# Mutating a minibinder against an Actinomycetes FMN-dependent dehydrogenase

The starting design was a 94-residue minibinder that laid its fourth helix across a helix and neighbouring strands of the target, an FMN-dependent dehydrogenase from Actinomycetes. All structures and binding effects here were computed and would need experiments to confirm them.

Target sequence: MPSYRTVLTVAALRPGRSPGDVEDAARAAVEATTTLEAFQVGIVAGEPHVTVRFTGVDDAEAREVHERVTVAVDAVAETPRRLLGKVVAGRTVPLATGPGAWRE

Starting design: NKLFNFVLYKIEKIIKEQEKSGSPVTINFEDFKEFLEKDLGVNSAKELEKLLKDFKEVKKEFLERYKKKKESQKPVEALFFILEIQMNQFIKSQ

Co-folded model of the target and the binder:
Amino acid sequence: MPSYRTVLTVAALRPGRSPGDVEDAARAAVEATTTLEAFQVGIVAGEPHVTVRFTGVDDAEAREVHERVTVAVDAVAETPRRLLGKVVAGRTVPLATGPGAWRE
Amino acid sequence: NKLFNFVLYKIEKIIKEQEKSGSPVTINFEDFKEFLEKDLGVNSAKELEKLLKDFKEVKKEFLERYKKKKESQKPVEALFFILEIQMNQFIKSQ
């Protein structure tokens, strides 16, 4: 089964929310339809980013999961930059998502 | 204080990486868990309560230091975003 990654930059938590809420939202969104393989966090250019790795049968399912994860996390935190990628030989290959998602 | 020094080291690493190239700075959960269990000796519910209290105090201390120096608090905020997630993972693993 292919693996995919949703990578979100986190600019700010919404009032009353915690970093744990971000993981909880992402996990719930993935696990509604598929398997969460990993939730990882890092700092890129001084900003936190989260990587949500999940299983999908194909790119179409991955786009649906990515959108669901993005919407769920956006309820908890501002996510100005978003990327969907396919894991190919250990690398992340970017996939196109809905119109305008990457423009924000 | 071992927790304070851990945070200080990581913040300095984040700032240094920002200045060079913006390369990712990550904290491996297993390494963080090992630090808490072996270096800080957190092995009981009582020790966990003390850790959580100390963790909040260390965050407050770094935020105040950066505020007083009139420096960006962004590296402190970014680091603690990660550490709070990993602390929750540690709590769930106990």
């Amino acid at each position: 089964m292919p693996s995919y990654r949703t990578v979100l930059t986190v600019a700010a938590l919404r009032p009353g929310r915690s970093p744990g809420d971000v993981e909880d939202a992402a996990r719930a969104a993935v696990e509604a339809t598929t398997t969460l393989e990993a939730f990882q966090v890092g700092i890129v250019a001084g900003e936190p980013h989260v990587t949500v790795r999940f299983t999908g049968v194909d790119d179409a399912e991955a786009r649906e999961v990515h959108e669901r994860v993005t919407v769920a996390v956006d309820a908890v935190a501002e996510t100005p930059r978003r990327l969907l990628g396919k894991v190919v030989a250990g690398r992340t290959v970017p996939l196109a998502t809905g119109p305008g998602a990457w423009r924000e | 204080n071992k927790l304070f020094n851990f945070v200080l080291y990581k913040i300095e690493k984040i700032i240094k990486e920002q200045e060079k190239s913006g390369s990712p700075v990550t904290i491996n959960f297993e390494d963080f868990k090992e630090f808490l269990e072996k270096d800080l000796g957190v092995n009981s519910a009582k020790e966990l309560e003390k850790l959580l209290k100390d963790f909040k105090e260390v965050k407050k201390e770094f935020l105040e230091r950066y505020k007083k120096k009139k420096e960006s608090q962004k590296p402190v905020e970014a680091l603690f975003f990660i550490l709070e997630i990993q602390m929750n993972q540690f709590i769930k693993s106990q």

The binder's Phe81 sat among target Val10, Leu13, Pro19, Val22 and Pro48, with binder Ala78, Ile82 and Ile85 covering the adjacent nonpolar surface. Further along that helix, Gln89 hydrogen-bonded to target Glu23, and Lys92 formed a salt bridge with target Asp24. In a binder loop, Val25 made a backbone hydrogen bond with target Ile43.

## Phe81 to Val and Glu84 to Trp

This variant scored far below the starting design and could not be placed reliably. Valine has much less reach than the ring it replaced and may have left the target's hydrophobic pocket underfilled, although the tryptophan could also have contributed.

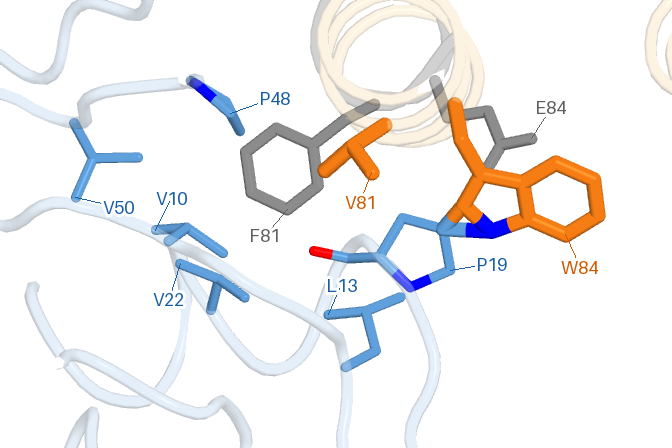
Phe81 to Val and Glu84 to Trp near target Leu13, Pro19 and Pro48, with old side chains gray, new ones orange and target residues blue. The close-ups each come from a single predicted structure, whose polar contacts are dashed; the text counts only contacts that most of the models share.

## Ser23 to Met, Phe81 to Leu and Ile85 to Asn

These mutations brought a large predicted loss, with no dependable binding geometry. Binder Ile85 had rested against target Pro19 and Phe39, so making it polar while removing the nearby ring plausibly eroded the hydrophobic face.

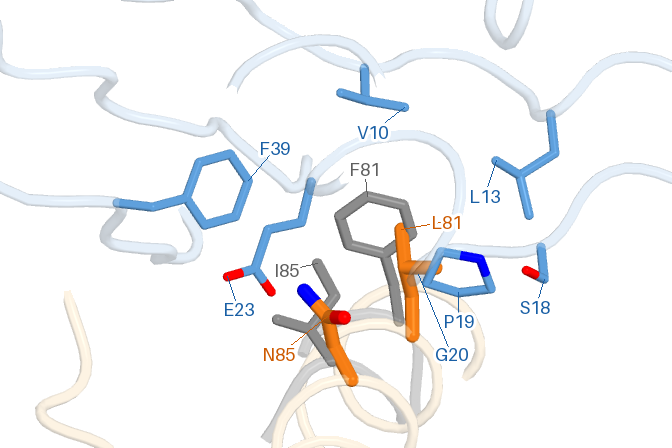
Phe81 to Leu and Ile85 to Asn, overlaid on the earlier pose, near target Leu13, Pro19 and Phe39.

## Pro24 to Val

Predicted binding was essentially unchanged, and proline was retained. Both small nonpolar side chains lay against target Val44, suggesting that this contact did not require proline's ring.

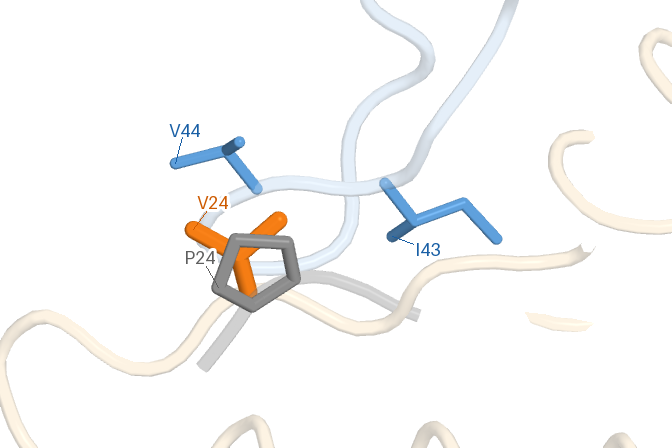
Pro24 to Val beside target Ile43 and Val44.

## Phe81 to Tyr

Tyrosine was predicted to diminish binding sharply, and its placement was uncertain. It adds only a hydroxyl, but the pocket around target Val10, Leu13 and Pro48 probably offered that group too little room or no hydrogen-bond partner.

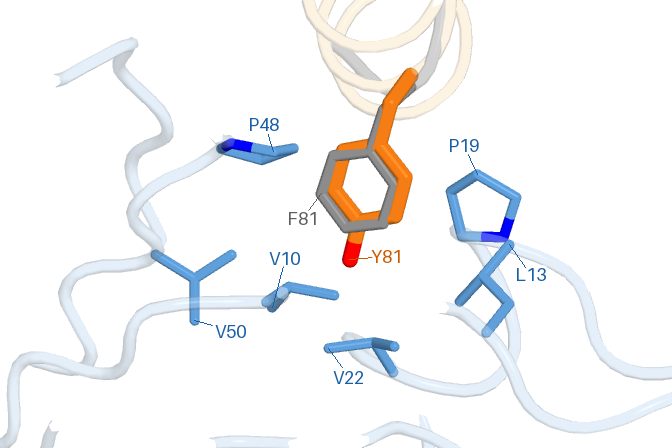
Phe81 to Tyr among target Val10, Leu13, Pro19 and Pro48.

## Glu84 to Leu

Leucine scored about level with the starting design and was not kept. Like glutamate, it touched target Pro19. New contacts elsewhere, including a backbone hydrogen bond from binder Ile27 to target Val41, brought no net benefit.

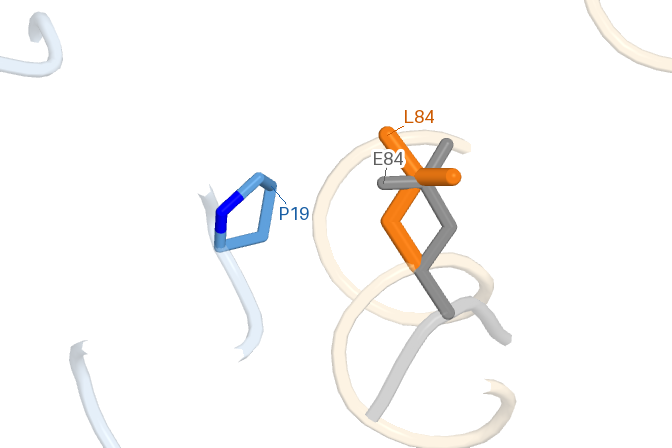
Glu84 to Leu beside target Pro19.

## Glu84 to Arg and Asn88 to Tyr

The pair was predicted to be harmless but no better, and was set aside. Arginine still met target Pro19. Where asparagine had only grazed target Gly20, tyrosine lay against it and hydrogen-bonded to target Asp24, while binder Phe81 lost touch with target Val22.

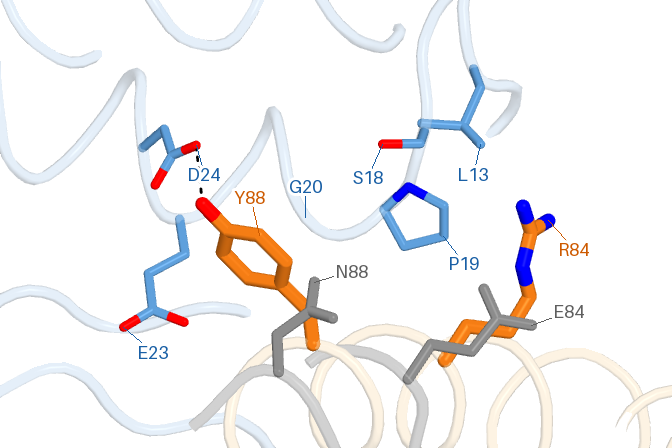
Asn88 to Tyr and Glu84 to Arg near target Pro19, Gly20 and Asp24.

## Thr26 to Glu

Predicted binding was improved, and this variant became the running best. Threonine had skimmed target Val41 and Gly42, whereas glutamate lay along target Gly42 and Val44. The backbone hydrogen bond with target Ile43 passed from binder Val25 to Ile27, and binder Phe29 reached target Gly42. With no new salt bridge, the gain may have come from reseating the loop along the strand.

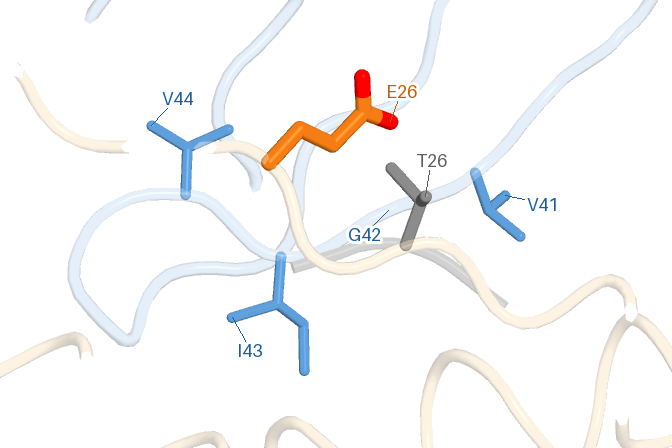
Thr26 to Glu along target Val41 through Val44, with the old binder overlaid on the new pose.

## Ile14 to Val, Phe29 to Val and Phe81 to Val

This variant scored far below the running best and yielded no trustworthy complex. Binder Ile14 and Phe29 had both touched target Ile43, while binder Phe81 occupied the pocket. Shrinking all three probably removed too much nonpolar surface.

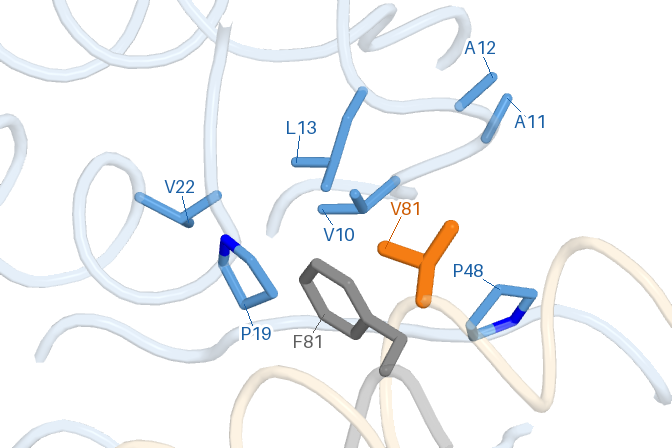
Phe81 to Val near target Val10, Leu13, Pro19 and Pro48.

## Glu19 to Lys and Pro75 to Ile

Together these gave a predicted gain, and both were carried forward. Binder position 19 had no lasting target contact before or after, and the new Ile75 only brushed target Ile43 and Gly46. The benefit may have been indirect: binder Val25 regained its backbone bond to target Ile43, binder Ile27 formed one with target Val41, and binder Lys74 met target Gly46.

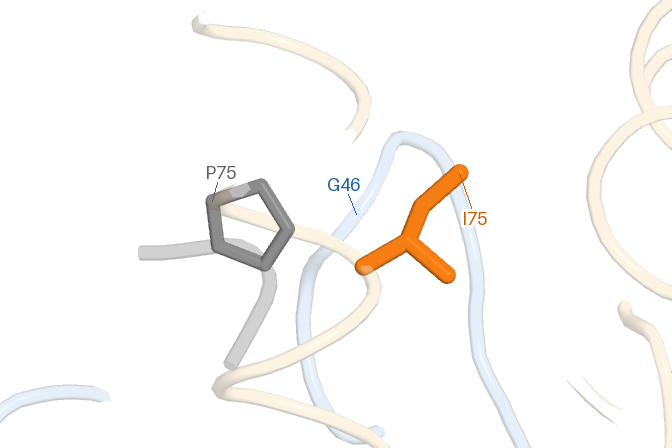
Pro75 to Ile beside target Gly46.

## Ile14 to Leu, Val25 to Tyr and Gln89 to Lys

Predicted binding was greatly reduced. Leucine and tyrosine both kept contact with target Ile43, but lysine, despite its complementary charge, lost the hydrogen bond that glutamine had made to target Glu23. The backbone bond between binder Ile27 and target Val41 also disappeared. Either loss could have mattered.

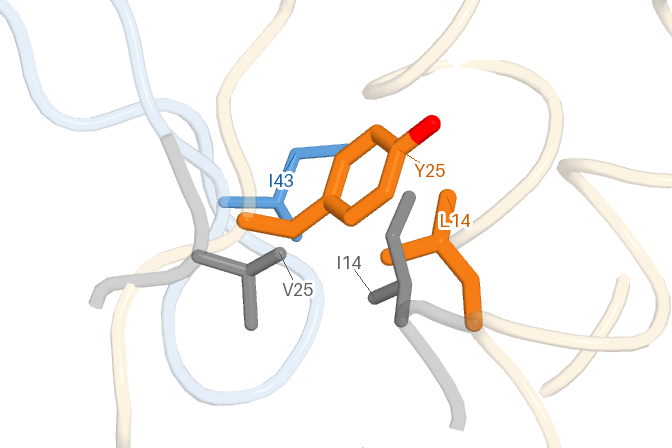
Val25 to Tyr and Ile14 to Leu around target Ile43.

## Gly22 to Pro, Glu84 to Asp and Asn88 to His

This variant scored above the running best and replaced it. Histidine kept asparagine's contact with target Gly20 and added a hydrogen bond to target Asp24, whose carboxylate is a good acceptor. Proline still only skirted target Val44, and aspartate stayed against target Pro19. The new bond offered one explanation, but tyrosine had made it earlier without a gain, so the other mutations may have contributed.

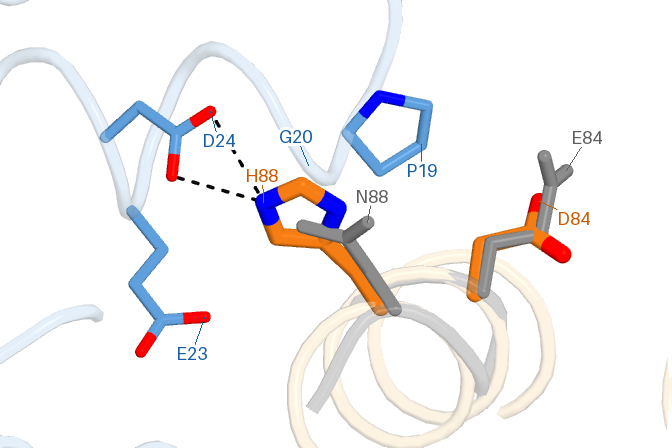
Asn88 to His and Glu84 to Asp near target Pro19, Gly20 and Asp24.

## Lys74 to Glu, Phe81 to Ile and Ile82 to Val

The combination was predicted to be very harmful. Isoleucine at binder position 81 reached only target Pro48, giving up Val10, Leu13 and Pro19. Glutamate lost lysine's hydrogen bond to the target Ala45 backbone, and valine no longer touched target Gly42. The vacated pocket fitted earlier losses, though its share was not isolated.

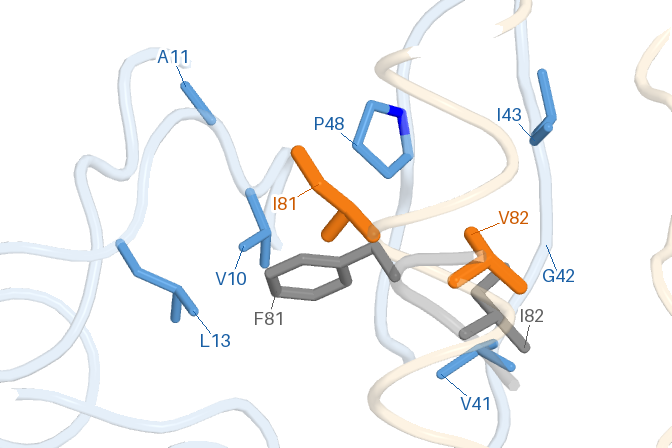
Ile82 to Val and Phe81 to Ile near target Leu13, Gly42 and Pro48.

## Ala78 to Leu and His88 to Lys

A large predicted loss followed, and the binder had no well-defined position. Alanine had fitted against target Ile43, Glu47 and Pro48, where leucine may have been too bulky. Replacing histidine may also have cost the bond to target Asp24.

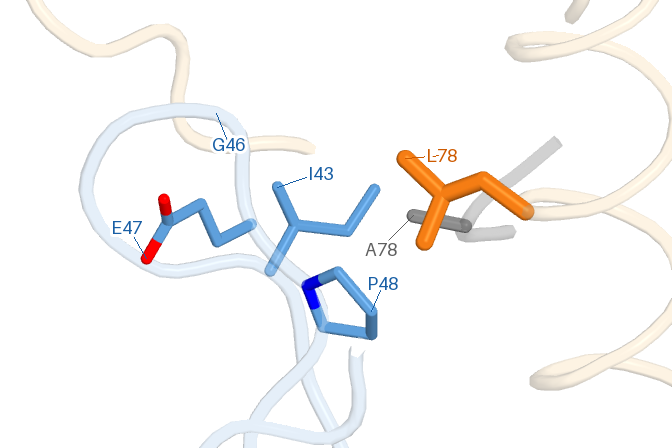
Ala78 to Leu near target Ile43, Glu47 and Pro48.

## Ile27 to Tyr

Tyrosine scored below the running best. It preserved both the backbone bond to target Val41 and the contact with target Ile43. Binder Ile82 lost target Pro48, but other contacts appeared, leaving no clear explanation.

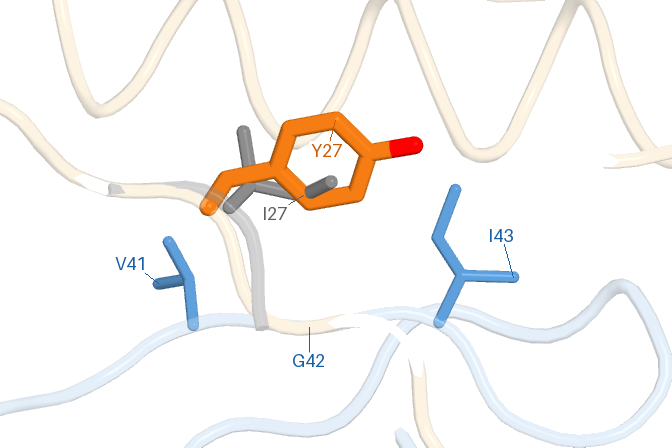
Ile27 to Tyr beside target Val41, Gly42 and Ile43.

## Ile82 to Met

Methionine was predicted to diminish binding greatly. It still covered target Val41 through Ile43 but missed Pro48, and the binder's hydrogen bonds to the backbones of target Val41 and Ala45 vanished. Isoleucine's branched shape may have seated the helix and loop in a way that flexible methionine could not.

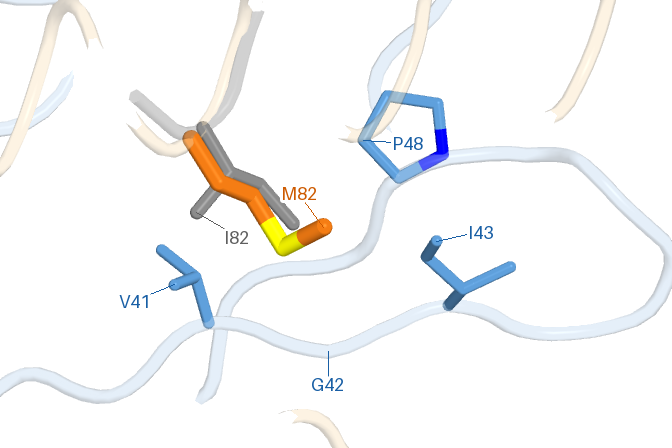
Ile82 to Met near target Val41, Ile43 and Pro48.

## Ile14 to Thr

Threonine left predicted binding about the same and was not adopted. It maintained the contact with target Ile43, suggesting tolerance for a smaller, more polar residue. Binder Ile82 lost target Pro48 here too, so that contact alone probably did not explain the two preceding losses.

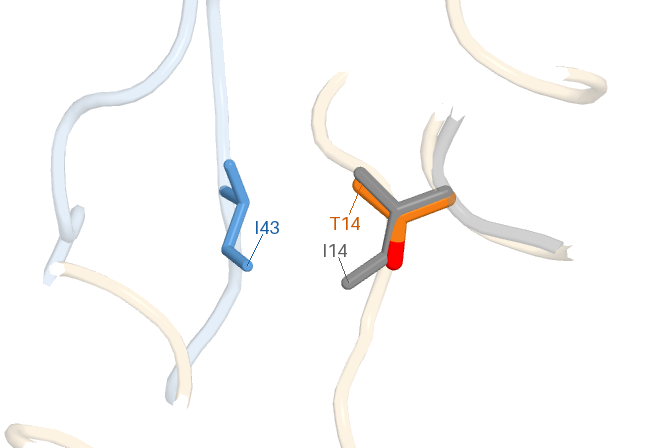
Ile14 to Thr beside target Ile43.

## Lys74 to Arg and His88 to Tyr

This pair scored far below the running best. Tyrosine reproduced histidine's contacts with target Gly20 and Asp24, whereas arginine lost the hydrogen bond to target Ala45 and scarcely reached target Gly46. That pointed toward the arginine, although neither mutation was tried alone.

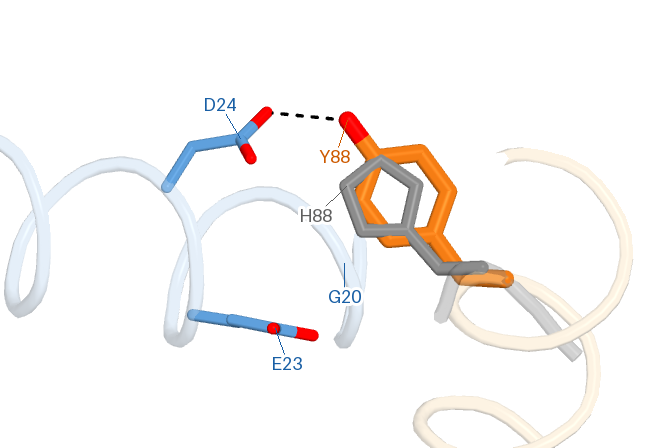
His88 to Tyr near target Gly20, Glu23 and Asp24.

## The final design and what the target favored

The overall best design scored far above the start and had a confidently predicted interface. It carried Glu19 to Lys, Gly22 to Pro, Thr26 to Glu, Pro75 to Ile, Glu84 to Asp and Asn88 to His.

Final design: NKLFNFVLYKIEKIIKEQKKSPSPVEINFEDFKEFLEKDLGVNSAKELEKLLKDFKEVKKEFLERYKKKKESQKIVEALFFILDIQMHQFIKSQ

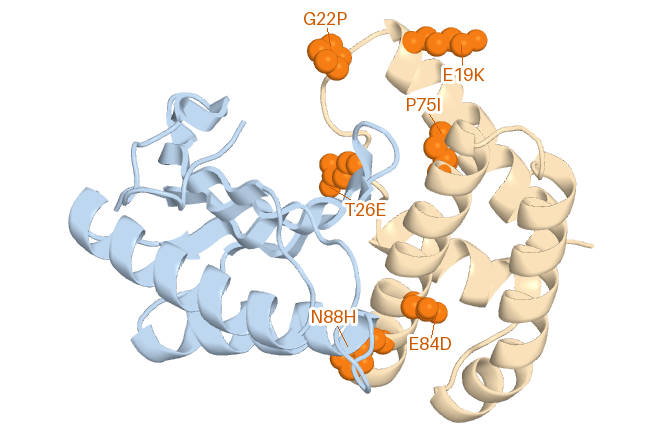
The whole final complex, with the target pale blue, the binder pale orange and side chains that differ from the start as orange spheres.

The predictions favored a binder with a closely fitted nonpolar face: phenylalanine at 81 for the pocket, isoleucine at 82 and, on less direct evidence, a small residue at 78 and a hydrophobic one at 85. They also favored a loop that paired with the target's strand through the backbones of binder Val25 and Ile27, with glutamate between them. Around this core, binder Lys74 donated a hydrogen bond to the target backbone, while binder His88, Gln89 and Lys92 faced the target's acidic Glu23 and Asp24.

Binder positions 14, 24 and 84 tolerated the single mutations tried. The predictions argued against tyrosine at 27 or 81, methionine at 82, and combinations that shrank Phe81 or replaced Lys74 or Gln89.